The target is phenylacetate-CoA oxygenase subunit PaaJ from Actinomycetota.

Target sequence: MGPRCIRRSGNQQMRSAQMLKAVRDAVAKVTDPEYPEVTIEQLGILERVFSSGESICIDLVPTRSGCPALEIIRTDVLAAAKDVGATSVSVKFCSDPVWTPDRITEDARHILAREFFVVIRNVDGSSKCPMCENSELENRSDVGSTPCRSVSWCAECRNPIEVIRR

Starting minibinder sequence: RYYLHYRIRGERYQAEVDESEVKLGGTVTFTDEDGNPREAHVKVVEDDEDAPFVAILTFRDANGRRIIADISRDENWR

The two are predicted to dock like this:
């Protein structure tokens, strides 16, 4: 009997747990359509993956992105789950928790800064150039590519930078 | 002559653009890194001839990435 003493529903439960893990792993790798170098897990969009009845449920936390980007993420999450064999999948954007930039992981912040010149304003209100760490960025607009961002200029590197407001 | 400068995944790109298109809130057309026409949206215009840039713009690249760019009078990157 060894490690198989847990019987009758053990194989089904392990297969269900294996499916849940496979779905979680697959959807965690879904990338953001606006920043394909980072994942929805790194951006704090993936909240939980769980079973409810016969369905696999995936809760997402919407960022401040526009509806088209969020719909691409929903579609890609659904596709990723189905690609690993899930047959009944529900993907939902939750209103709780409310997304904030603090949910972005440190490695994703590094990628956003270095690859896209997007930085998050520090708690003290400061921002640093992603290329040279100049802390005296010149604010040039309170509206960037979205109303939730401002545009700054680094005189040292001669580069424009988007700053995400908290 | 006005030159649009931008980066995608660390690589530097540039394109010549028409000075007459550079208006706050307007769009500037350019040929992107793959040779395709693209539009950038003007977010900042600097009137001072001594300024380090003429304009700051944003656009979506071929993959939908959000890209920030600037226009200067210098063809080469600084």
């Amino acid at each position: 009997m060894g490690p198989r003493c847990i019987r009758r529903s053990g194989n089904q439960q392990m297969r269900s747990a294996q499916m849940l893990k496979a779905v979680r792993d697959a959807v965690a790798k879904v990338t953001d359509p606006e920043y394909p170098e980072v994942t929805i897990e790194q951006l704090g969009i993936l909240e939980r993956v769980f079973s409810s009845g016969e369905s696999i449920c995936i809760d997402l936390v919407p960022t401040r992105s526009g509806c088209p980007a969020l719909e691409i993420i929903r579609t890609d999450v659904l596709a990723a789950a189905k690609d690993v064999g899930a047959t009944s999948v529900s993907v939902k954007f939750c209103s709780d928790p409310v997304w904030t930039p603090d949910r972005i992981t440190e490695d994703a912040r590094h990628i956003l800064a270095r690859e896209f010149f997007v930085v998050i304003r520090n708690v003290d209100g400061s921002s640093k150039c992603p290329m040279c760490e100049n802390s005296e960025l010149e604010n040039r607009s309170d509206v960037g590519s979205t109303p939730c961002r401002s545009v700054s200029w680094c005189a040292e590197c001669r580069n424009p930078i988007e700053v995400i407001r908290r | 002559r006005y030159y649009l400068h931008y980066r995608i995944r660390g690589e530097r790109y540039q394109a010549e653009v028409d000075e007459s298109e550079v208006k706050l809130g307007g769009t500037v057309t350019f040929t992107d890194e793959d040779g395709n026409p693209r539009e950038a949206h003007v977010k900042v215009v600097e009137d001072d001839e001594d300024a380090p840039f003429v304009a700051i713009l944003t656009f979506r690249d071929a993959n939908g990435r959000r890209i920030i760019a600037d226009i200067s009078r210098d063809e080469n990157w600084r």

All structures and outcomes described here are computed predictions, and none comes from an experiment.

The first mutant carries R66M, in strand 6 of the binder. In the parent, R66 lies against target residues E34, Y35 and S145. It forms a salt bridge and a backbone-to-backbone hydrogen bond with E34 and hydrogen bonds with S145, although it also sits near the like charge of target R149. The mutant ranks far worse and is dropped. It has no reliably predicted pose, so the contacts of M66 are unknown. Methionine is long and flexible but uncharged, and the loss of arginine's polar interactions is the likely cause.

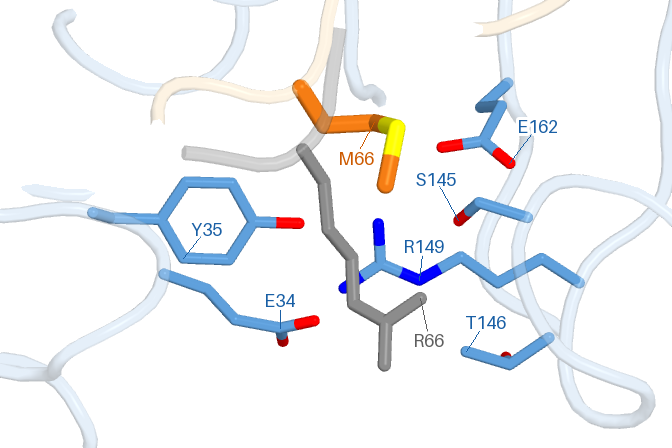
R66M beside target E34, Y35, S145 and R149, with the old side chain in gray, the new one in orange and target residues in blue. In every panel, a dashed line is a polar contact in that particular model; a bond that most other predictions lack is treated as absent in the text.

E39S replaces a glutamate in binder strand 4 that has no consistent contact with the target. The ranking is essentially unchanged, and the parent stays. S39 does not engage the target either, which probably explains why its smaller size and lack of charge matter little. Elsewhere, binder R66 loses its hydrogen bond to the backbone of target S145 at no evident cost.

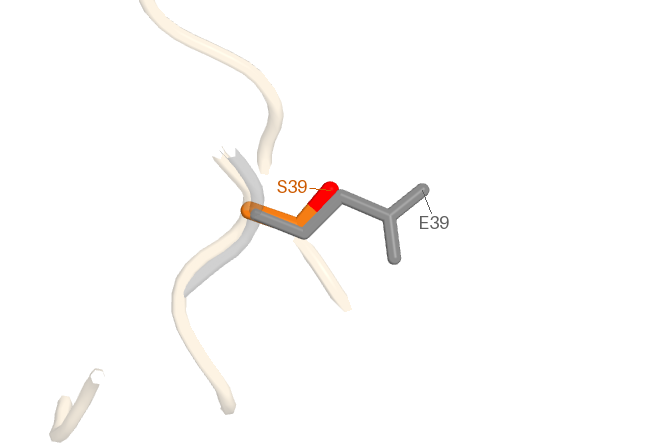
E39S, with no target residue close enough to be drawn.

N36E adds a negative charge to the same strand, at an asparagine that also lies outside the interface. This mutant ranks about level with the parent and is not kept. The new glutamate finds no partner. Binder K43 and R66 lose their hydrogen bonds to the backbones of target G144 and S145, respectively, which suggests that neither bond is essential.

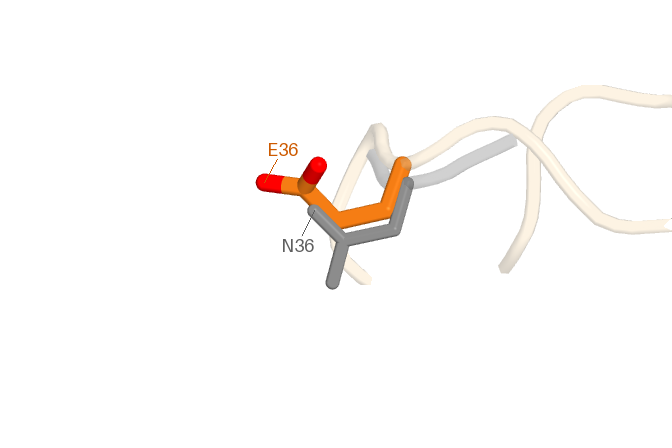
N36E, shown without target residues because none is nearby.

A69F puts an aromatic ring in binder strand 6, where the parent's alanine only grazes target P160. The edit is predicted to impair binding severely and is discarded. F69 makes no more of P160 than alanine does. Binder P52 gains a backbone hydrogen bond to target R158, but K43 comes away from target G144, and R66 loses its contact with target Y35 and its bond to the S145 backbone. The added bulk may shift how the binder sits while contributing no useful packing.

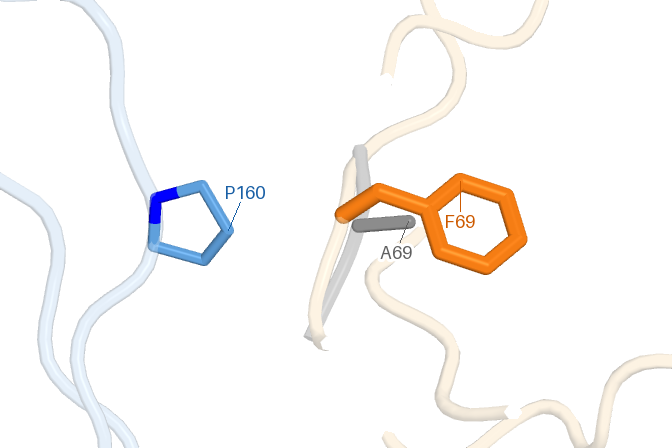
A69F next to target P160.

D70E lengthens the neighboring side chain by one methylene. The parent's aspartate rests on target W153 and P160. With glutamate here, the design ranks much worse, so the parent is retained. The mutant cannot be placed on the target with confidence, leaving no contacts to explain the drop. One possibility is that the longer side chain pushes its charge onto these largely nonpolar rings, where a carboxylate would be poorly solvated.

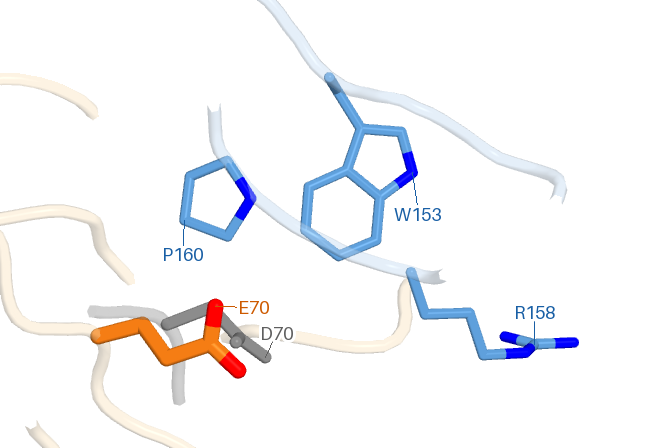
D70E with target W153, R158 and P160.

R65Q also falls in strand 6. Binder R65 lies along target P36 and F116 and forms a salt bridge with target E37. Predicted binding is greatly impaired, and the edit is set aside. No dependable pose emerges for the mutant. Arginine probably suits this site because its long stem covers nonpolar surface while its charged tip pairs with an acid, a combination the shorter, neutral glutamine cannot offer.

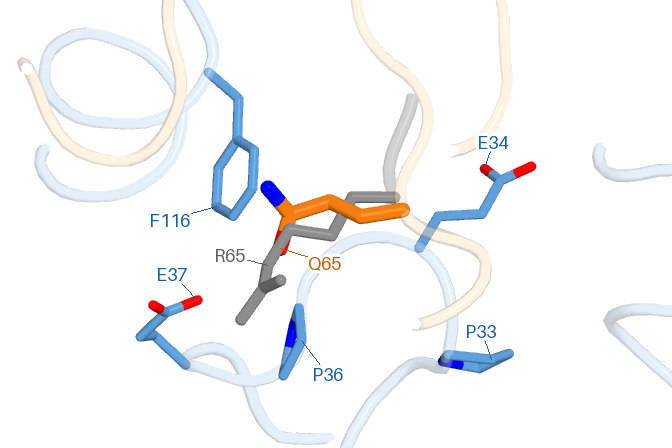
R65Q among target P33, E34, P36, E37 and F116.

P52W exchanges a binder loop proline, which sits against target W153, for the largest side chain. It ranks far worse than the parent and is not carried forward. The binding pose becomes uncertain, so any explanation is tentative, but there may be too little room for an indole beside W153.

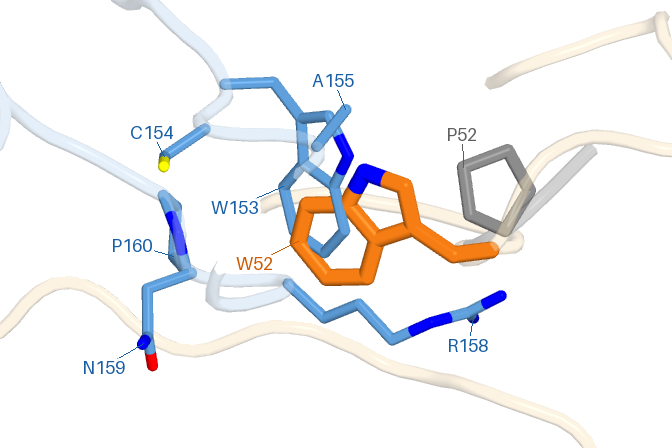
P52W laid onto the parent's pose, near target W153, R158, N159 and P160.

E33Q removes the charge from a binder loop glutamate that makes no lasting contact with the target. The mutant ranks better and becomes the parent. Q33 remains out of contact, and the differences appear elsewhere. The backbone of binder P52 hydrogen bonds to target R158, binder R60 bonds to the backbone of target P33, and binder R66 adds a salt bridge with target E162. Meanwhile, binder K43 and T58 loosen from target G144 and S145. The benefit seems indirect, perhaps arising through net charge or loop conformation, and the contacts do not settle its cause.

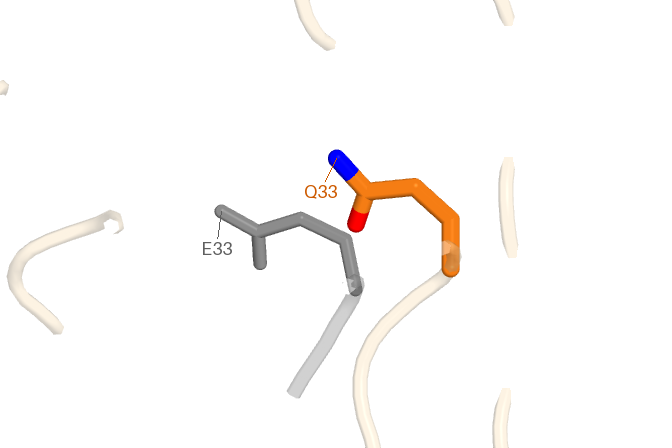
E33Q, with no target residue within drawing range.

R66F is made on this new parent, where binder R66 touches target E34 and Y35, forms salt bridges with E34 and E162, and pairs its backbone with that of E34. The edit is predicted to impair binding sharply, and arginine stays. F66 still lies against E34 and Y35, but the salt bridges and the backbone hydrogen bond are gone. Together with R66M, this suggests that nonpolar packing cannot replace a positive, hydrogen-bonding group beside these acids, even with target R149 nearby.

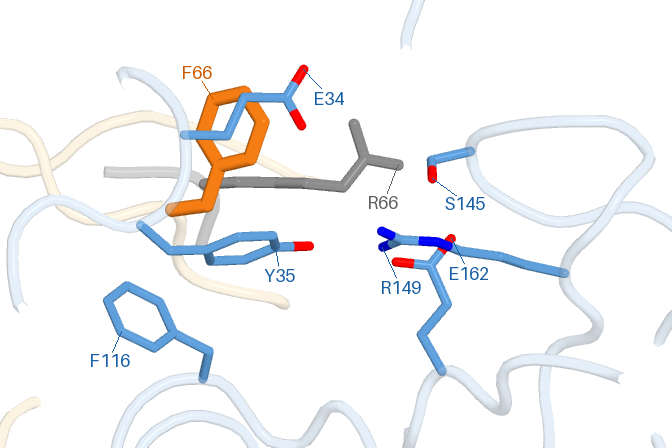
R66F surrounded by target E34, Y35, F116, S145, R149 and E162.

P52Y alters the loop proline that now both touches target W153 and hydrogen bonds through its backbone to target R158. The result ranks much worse and is rejected. Y52 leans on R158 but keeps neither of the proline's interactions. Binder V44 also loses contact with target V151, and binder R66 loses its salt bridge with target E162. As with tryptophan, a large ring probably cannot fit where the proline sits and displaces the loop.

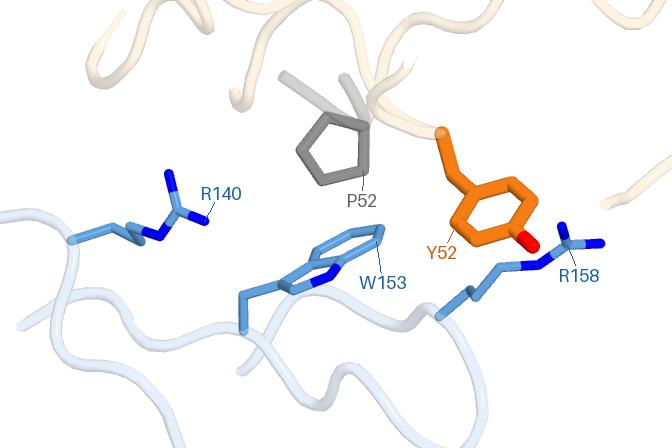
P52Y with target R140, W153 and R158.

F53Y adds a hydroxyl to the adjacent loop residue, whose ring nestles against target R140 and W153. The mutant ranks far worse, leaving the parent in place. Y53 keeps those contacts and hydrogen bonds to R140, while binder K43 and T58 return to target G144 and S145. However, the salt bridge from binder E46 to R140 disappears, as do the contact of V44 with target V151 and the bond from R60 to target P33. The hydroxyl may compete with E46 for R140, trading a charge pair for a less useful hydrogen bond.

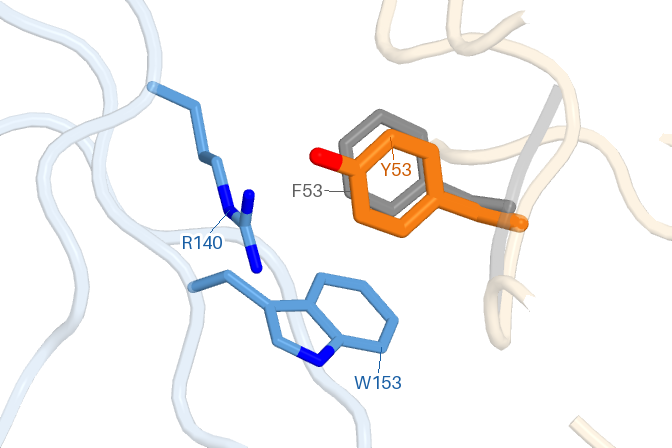
F53Y beside target R140 and W153.

V44L enlarges a strand 4 side chain that touches target R140 and V151. Predicted binding hardly changes, so valine is retained. L44 stays on R140 but exchanges V151 for target S141. Binder R9 gains a salt bridge with target E115 and binder I68 reaches target E162, while binder R60 loses its salt bridge with target E34. These gains and losses appear to cancel.

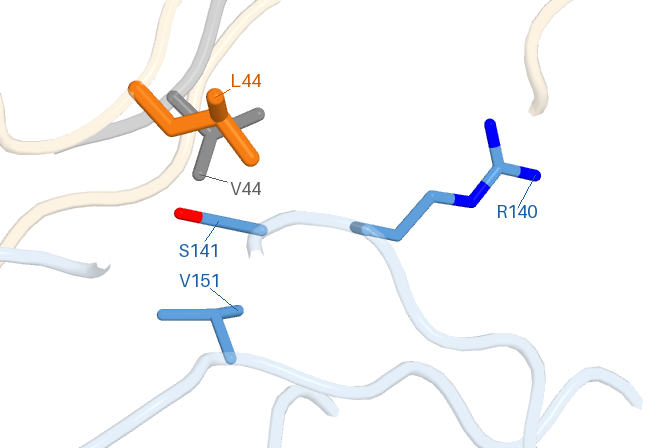
V44L near target R140, S141 and V151.

D70F places an aromatic side chain where the binder's aspartate meets target W153 and P160. This edit is predicted to improve binding, and it joins E33Q in the parent. F70 touches the same residues, and no other contacts change. The likely gain is a better chemical match, since a phenyl ring can pack against tryptophan and proline without the cost of burying a charge. It also suggests that the trouble with D70E lies in the placement of its charge more than in its size.

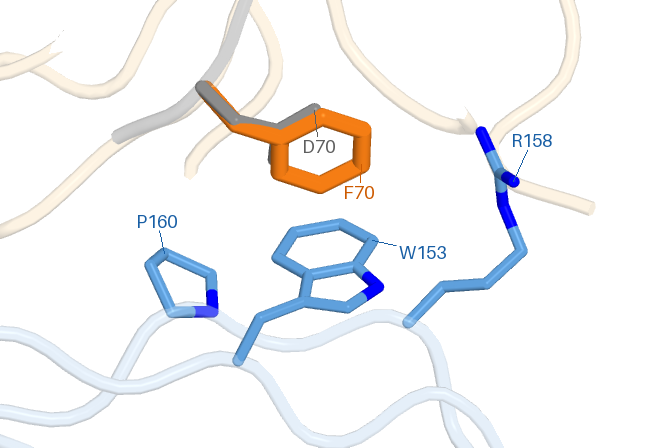
D70F alongside target W153, R158 and P160.

R7I swaps an arginine in binder strand 1, in contact with target F117, for a branched hydrophobic residue. The mutant ranks no better or worse to any clear degree, and the edit is left out. I7 keeps F117 and also reaches target M131. Binder W77 settles against target R158, while binder V44 leaves target R140. Position 7 probably contributes mainly nonpolar contact, which either isoleucine or the stem of arginine can supply.

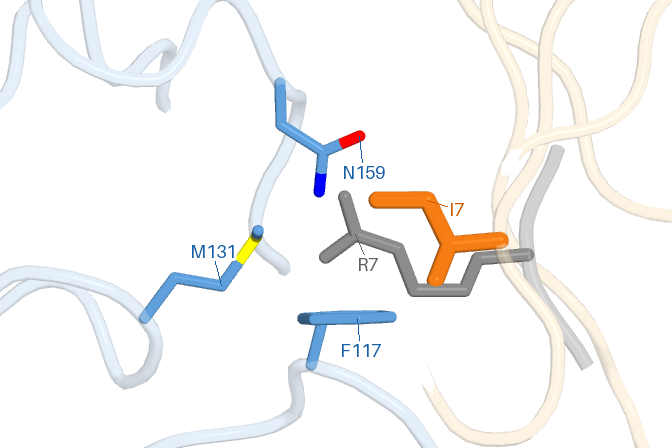
R7I with target F117, M131 and N159.

K43L changes a strand 4 lysine that only brushes target G144 and S145 in the current parent. It ranks better and is carried forward with E33Q and D70F. L43 fits against G144, with the other contacts unchanged. Glycine leaves its backbone exposed, and leucine plausibly covers that surface more effectively than a flexible lysine whose charge favors water.

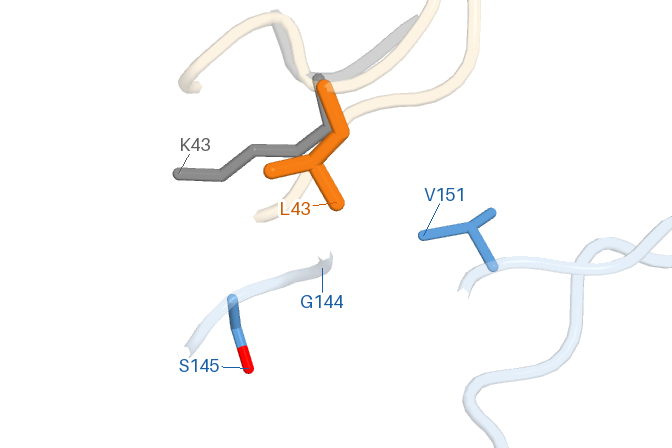
K43L next to target G144, S145 and V151.

P52A substitutes alanine for the binder proline, which still rests on target W153 and bonds through its backbone to target R158. The ranking stays about the same, and the parent keeps its proline. A52 preserves both interactions. Set against the tryptophan and tyrosine mutants, this implies that the position needs a compact residue more than it needs proline's rigid ring.

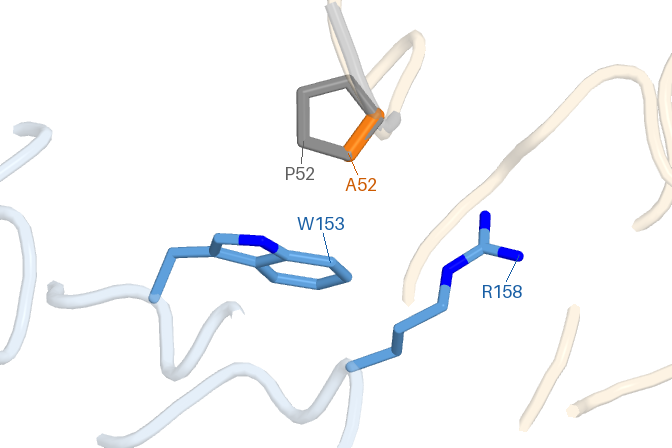
P52A beside target W153 and R158.

The best design overall combines E33Q, K43L and D70F. It ranks far better than the starting design, and its interface is predicted with confidence.

Final sequence: RYYLHYRIRGERYQAEVDESEVKLGGTVTFTDQDGNPREAHVLVVEDDEDAPFVAILTFRDANGRRIIAFISRDENWR

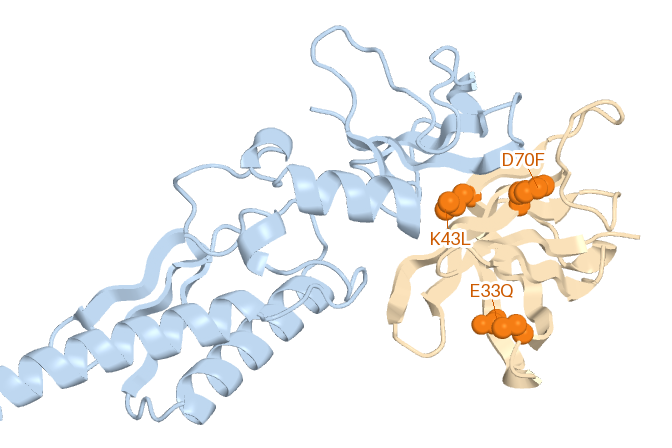
The whole final complex, with the target in pale blue, the binder in pale orange and the side chains changed by E33Q, K43L and D70F as orange spheres.

The predictions favor a binder that presents arginines to the target's acidic loop from P33 to E37. Binder R65 pairs with target E37 while covering P36 and F116, and binder R66 pairs with target E34 through both side chain and backbone. Every neutral replacement tried at these positions ranks far worse. Binder R60 also pairs with E34, although no mutant tests it.

Around target V151, W153 and P160, the predictions favor nonpolar side chains. Phenylalanine suits binder position 70 better than either acid, with F53 and the untested I56 and I68 extending the packing. Valine and leucine serve about equally at position 44, and leucine is preferred to lysine at 43, opposite target G144. Position 52 should stay small, as proline or alanine, and the salt bridge from binder E46 to target R140 appears worth preserving.

The changes to avoid in the binder are large rings at 52 or 69, a ring hydroxyl at 53, glutamate at 70 and loss of arginine at 65 or 66. Positions 7, 36 and 39 tolerate the edits tried, while the preference for glutamine at 33 shows that a residue outside the interface can still influence predicted binding.